# Reading a minibinder interface on an Enterococcus TIGR02646 family protein

Our target is a TIGR02646 family protein from Enterococcus, possibly a single domain of it: MIKLDRIDPPEKLTSIEIEKLTEEFKKTNKSVWGKEYIKEQLLRMSNNKCAYCEAPLDISGSYMEVEHFFPKSKYPDKVVEWENLLPSCKRCNVKKGNHDPNIEGIINPAYHNPKEHLYLKRYNIIGSDELGSSTVSILGLNDMDTLVLNRFKISEELISKLDSIWDDIQICKVTEVKPSRIKKIRNTMESLLKLIQKNKNYSGTLSAILLNEENYRYIKNYFIENNLWDEEFVALEKSAESICLNIK

Our starting binder is a helical miniprotein of 72 residues: MSSRYEALQDLKEQLIEYAKEKKEKADEDDEGEVEKKVMEFIKLLLKPYEKYFPDTYEAFKKDMEEVEEIIR

The site has a helical stretch, where the target presents L149, F152 and K153. Nearby are a loop carrying M144 and D145, another carrying R122 and Y123, and N124 on a strand. The binder lays its helices 1 and 2 across this surface.

Every structure and binding outcome here is computed, and none is an experimental measurement. We compare each design with the incumbent, the best design so far. Mutations are always in the binder.

## Around the target's D145 and Y123

We begin with K to Y at position 37, on helix 2, where the lysine rests against the target's D145. On this prediction, the mutation would make binding much weaker. No reliable pose emerges, so we have no new contacts to read. Plausibly, a rigid, uncharged ring is a poor substitute for a flexible cation beside an aspartate.

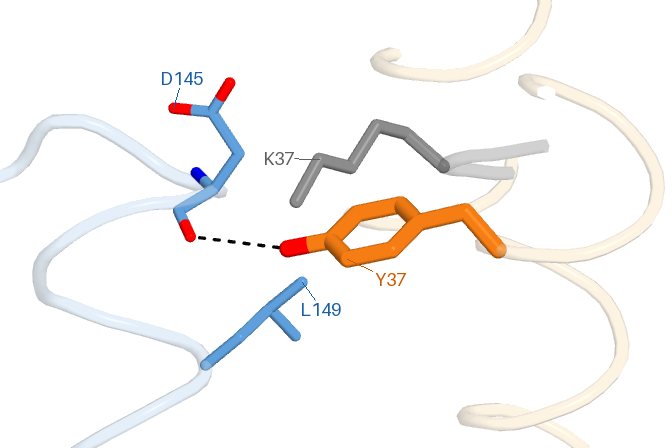
K to Y at position 37 near the target's D145 and L149, with the old side chain gray, the new one orange and target residues blue. The close-ups each come from a single predicted structure, whose polar contacts are dashed; the discussion ignores those that don't recur across predictions.

Now take the same lysine, still against D145, and try K to R at position 37. Predicted binding strength seems higher than for the incumbent. The arginine keeps the packing and adds a hydrogen bond to the backbone of D145, while the binder's F41 picks up the target's V148. Arginine's longer reach and extra hydrogen bond donors probably suit this loop. We carry R37 forward.

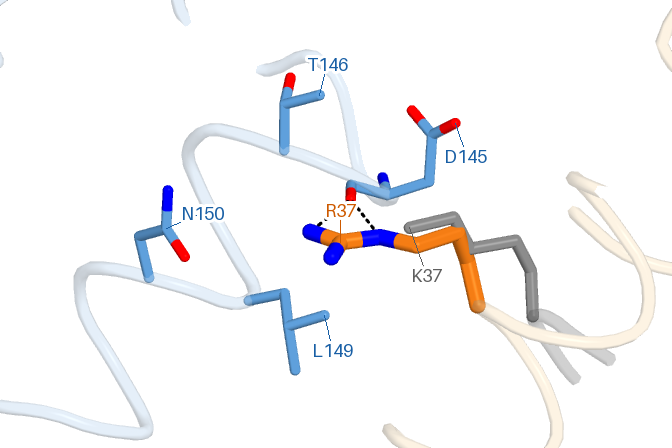
K to R at position 37, with the target's D145, T146, L149 and N150.

Over on helix 1, we try L to I at position 11, where leucine sits against the target's Y123 and F152. The computed outcome, with the incumbent as our comparison, is a large loss. The model cannot place this binder with confidence. Isoleucine branches closer to the backbone, so the likely problem is shape, perhaps together with its weaker preference for helices.

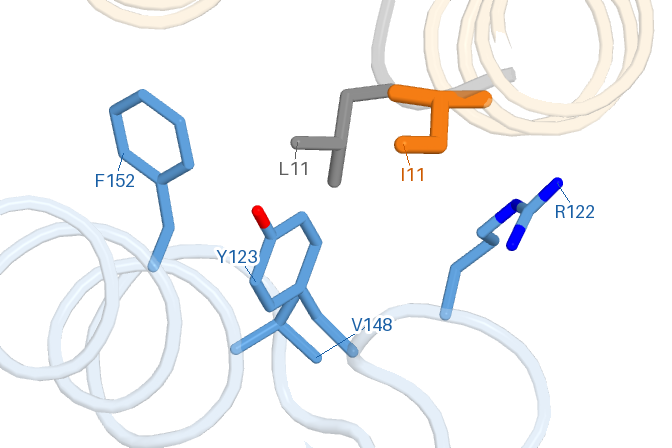
L to I at position 11, with the target's R122, Y123, V148 and F152.

Next comes Y to W at position 18, also on helix 1. In the incumbent, this tyrosine lies against the target's M144 and D145 and hydrogen bonds to D145. After the mutation, the binder is expected to show a large drop in affinity. Tryptophan touches the same residues without the hydrogen bond. Elsewhere, the binder's R37 trades its packing on D145 for a salt bridge, and its E40 loses one with the target's K153. The larger ring may be nudging the interface out of position.

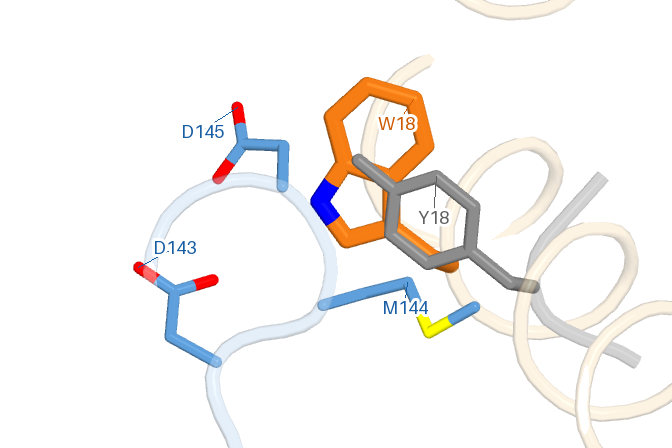
Y to W at position 18, with the target's D143, M144 and D145.

What about Y to F at position 18, removing the hydroxyl that bonds to D145? On this prediction, it would make binding stronger. The ring stays against M144 and D145, the binder's R37 forms a salt bridge with D145, and its F41 reaches the target's F152, although a few other contacts lapse. Tryptophan also loses the hydrogen bond and allows that salt bridge, so the difference between them probably lies in ring size. F18 joins the incumbent.

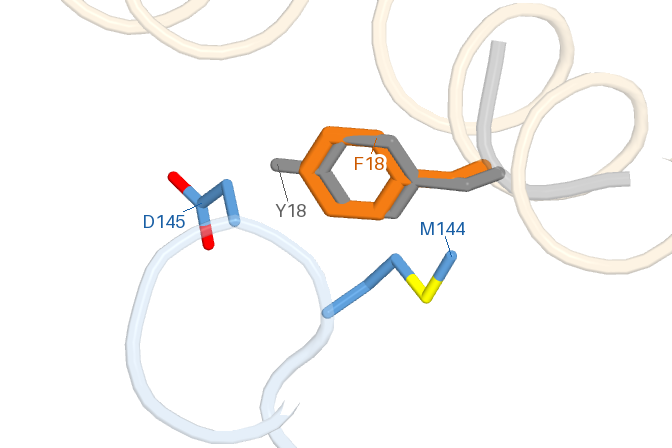
Y to F at position 18, with the target's M144 and D145.

## Along the helix bearing L149 and F152

Here we have F to I at position 41. This phenylalanine on helix 2 spans the target's M144, V148, L149 and F152. Modelled binding strength seems lower than for the incumbent. Isoleucine retains only L149, and neighboring contacts reshuffle. It is hydrophobic too, but apparently too small to cover the patch as the ring does.

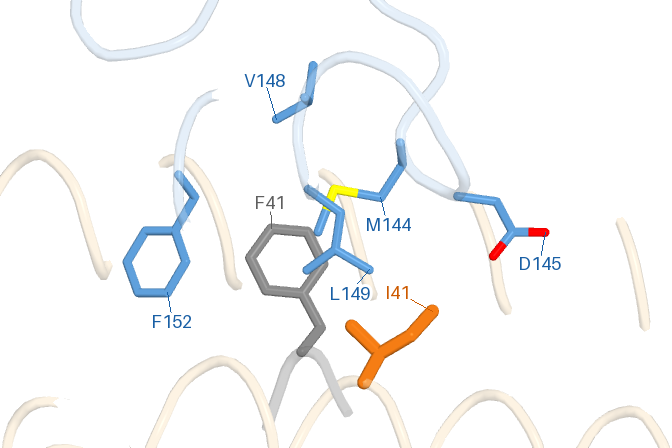
F to I at position 41, with the target's M144, D145, V148, L149 and F152.

The next design combines L to A at position 11, L to A at position 15 and E to S at position 40. L11 contacts the target's Y123 and F152, L15 grazes M144, and E40 pairs with K153. Against the incumbent, the predicted outcome is a heavy loss, and the binder has no dependable pose. Trimming both leucines could hollow out the interface, but we cannot assign the loss to any one mutation.

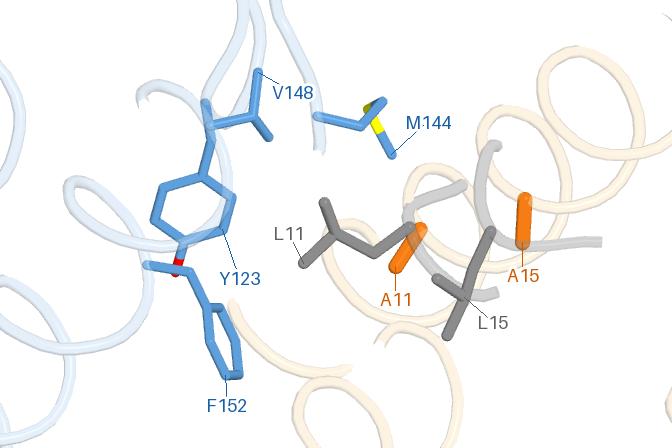
L to A at positions 11 and 15, with the target's Y123, M144, V148 and F152.

Consider R to L at position 37, where arginine offers the target's D145 packing, a backbone hydrogen bond and a salt bridge. After this mutation, the binder is predicted to lose affinity relative to the incumbent. Leucine keeps the packing but can make neither polar interaction, and the binder's F41 slips off V148. Together with the tyrosine result, this suggests that D145 prefers a positive partner.

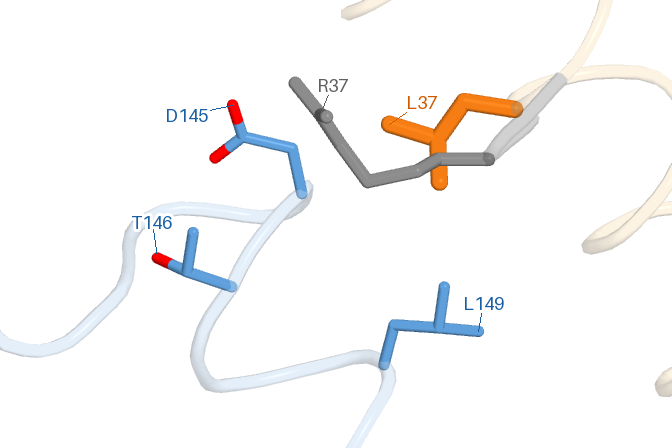
R to L at position 37, with the target's D145, T146 and L149.

We return to L to I at position 11, now with F18 in place and the leucine still against the target's Y123 and F152. On this prediction, the mutation would make binding far weaker. This time we do get a pose: isoleucine keeps Y123 but touches M144 instead of F152. With a large predicted loss in both backgrounds, leucine's particular shape seems to matter.

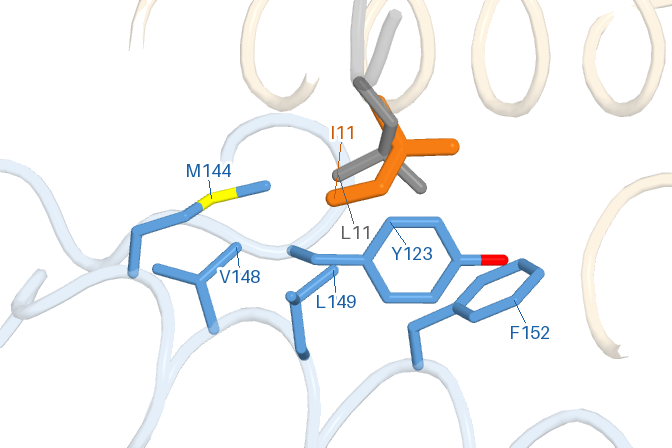
L to I at position 11, with the target's Y123, M144, V148, L149 and F152.

Then there is E to L at position 40, on helix 2, replacing the glutamate that forms a salt bridge with the target's K153. Computed binding strength seems higher than for the incumbent. The leucine only brushes L149, so the contacts explain little. An exposed salt bridge is often worth little in water, and a nonpolar, helix-friendly residue may sit better beside L149. We keep L40.

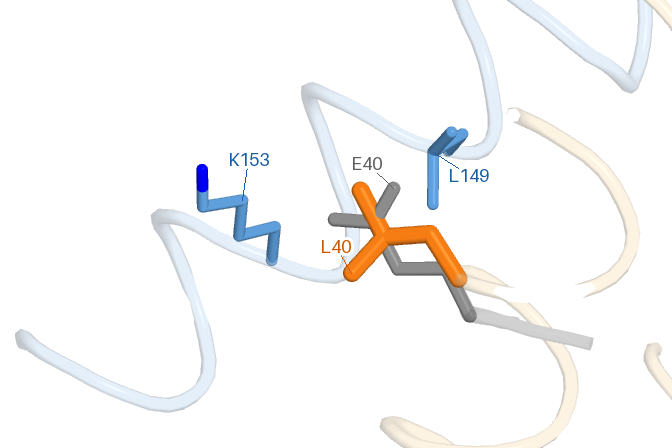
E to L at position 40, with the target's L149 and K153.

## The R122 edge and the binder's outer positions

This design brings together E to I at position 6, E to K at position 50 and E to Q at position 68. E6, on helix 1, forms a salt bridge with the target's R122, while E50 on helix 2 and E68 on helix 3 make no lasting target contact. The predicted outcome against the incumbent is a gain. I6 now leans on R122, K50 and Q68 stay clear of the target, and the binder's R37 shifts a contact from T146 to L149. The benefit could come from nonpolar packing along the arginine or from the binder's reduced negative charge; we cannot separate them. All three mutations go forward.

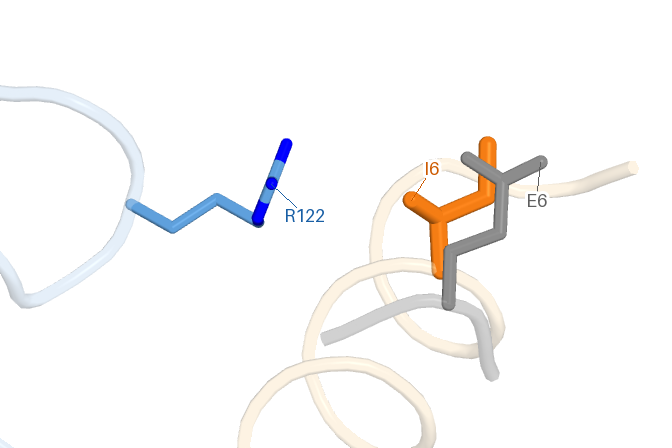
E to I at position 6, with the target's R122.

Now we combine A to N at position 7, L to R at position 8 and V to Y at position 34. The original residues respectively contact the target's R122, contact F152 and skim D145. After these mutations, the binder is expected to lose a great deal of affinity, and its placement becomes uncertain. Putting a charge into the hydrophobic contact at F152 is one suspect, though any of the three could contribute.

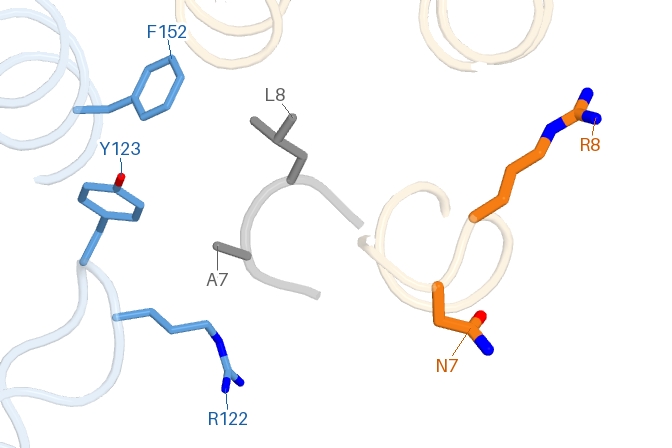
A to N at position 7 and L to R at position 8, overlaid on the earlier design's pose, with the target's R122, Y123 and F152.

Next is K to L at position 12, a helix 1 lysine with no persistent target contact. On this prediction, the mutation would make binding much weaker. Leucine makes no such contact either, but the binder's L15 loses M144 and its R37 loses L149. Those shifts hardly account for so large an effect, which may arise within the binder's own fold.

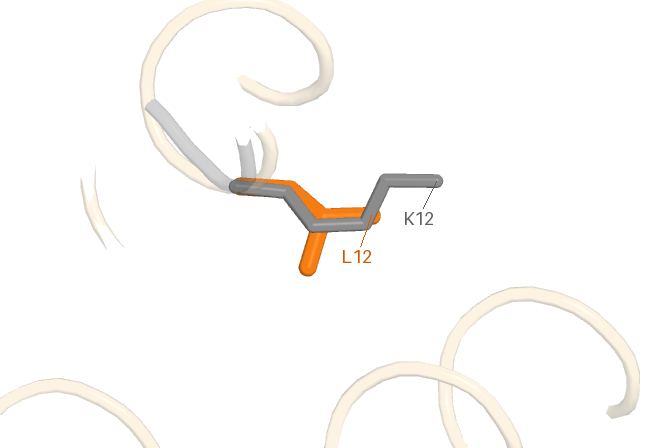
K to L at position 12, with no target residue close enough to draw.

We try A to T at position 7, where the alanine tucks against the target's R122. Predicted binding strength seems lower than for the incumbent. Threonine keeps R122 and adds Y123, so extra contact is no guarantee of improvement. Its branched side chain may crowd this spot or favor the helix less.

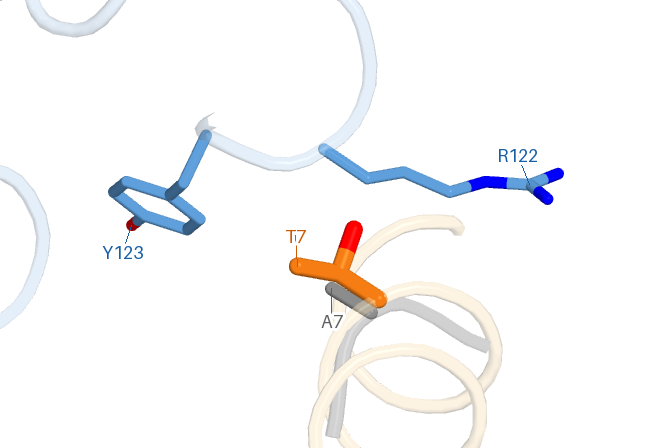
A to T at position 7, with the target's R122 and Y123.

Take K to I at position 20, another helix 1 lysine that stays off the target. The modelled outcome against the incumbent is a large loss. Isoleucine also stays off the target, and the only contact lost is between the binder's R37 and L149, which leaves the result largely unexplained. As at position 12, replacing a charge with a hydrophobic group may unsettle the binder itself.

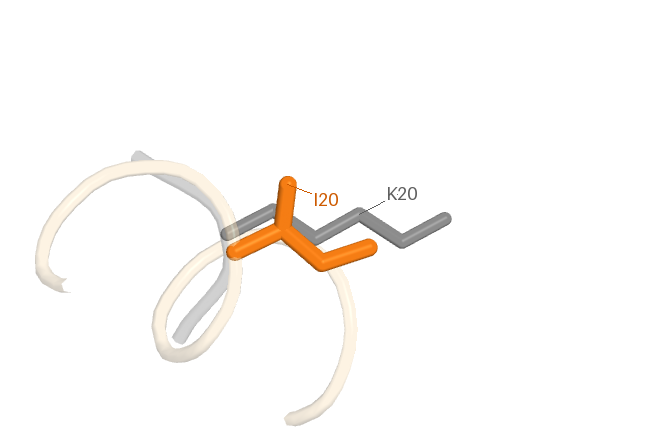
K to I at position 20, with no target residue close enough to draw.

## The whole interface

The best design overall carries I6, F18, R37, L40, K50 and Q68: MSSRYIALQDLKEQLIEFAKEKKEKADEDDEGEVEKRVMLFIKLLLKPYKKYFPDTYEAFKKDMEEVQEIIR

Its predicted binding is far stronger than that of the starting design, and its interface is modelled with confidence.

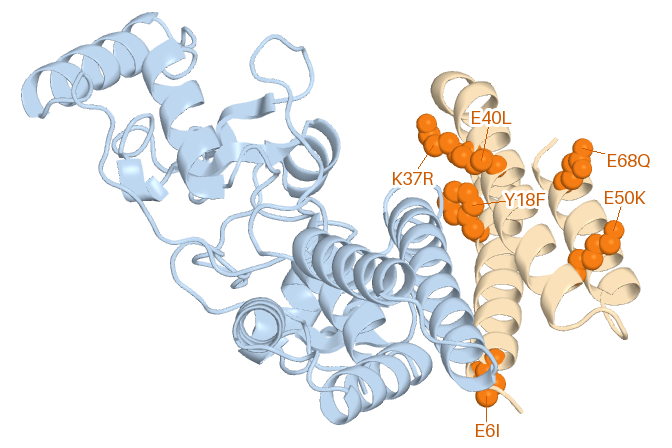
The final complex, with the target pale blue, the binder pale orange and side chains that differ from the start shown as orange spheres.

So what does this target want? The predictions favor a closely fitted hydrophobic center: leucine at binder position 11 against the target's Y123 and F152, and phenylalanine at 41 across M144, V148, L149 and F152. The binder's L8, L15, L44 and L45 surround these, and its Q14 hydrogen bonds to the target's N124, though none is tested alone.

At the target's M144 and D145, the predictions favor phenylalanine at 18 and arginine at 37. At the margins they favor leucine at 40, beside L149, and a small alanine at 7, against R122. Isoleucine at 6 has support only in company with K50 and Q68.

They argue against isoleucine at 11 or 41, tryptophan at 18, threonine at 7, uncharged tyrosine or leucine at 37, and hydrophobic replacements for the lysines at 12 and 20, even though neither lysine steadily touches the target.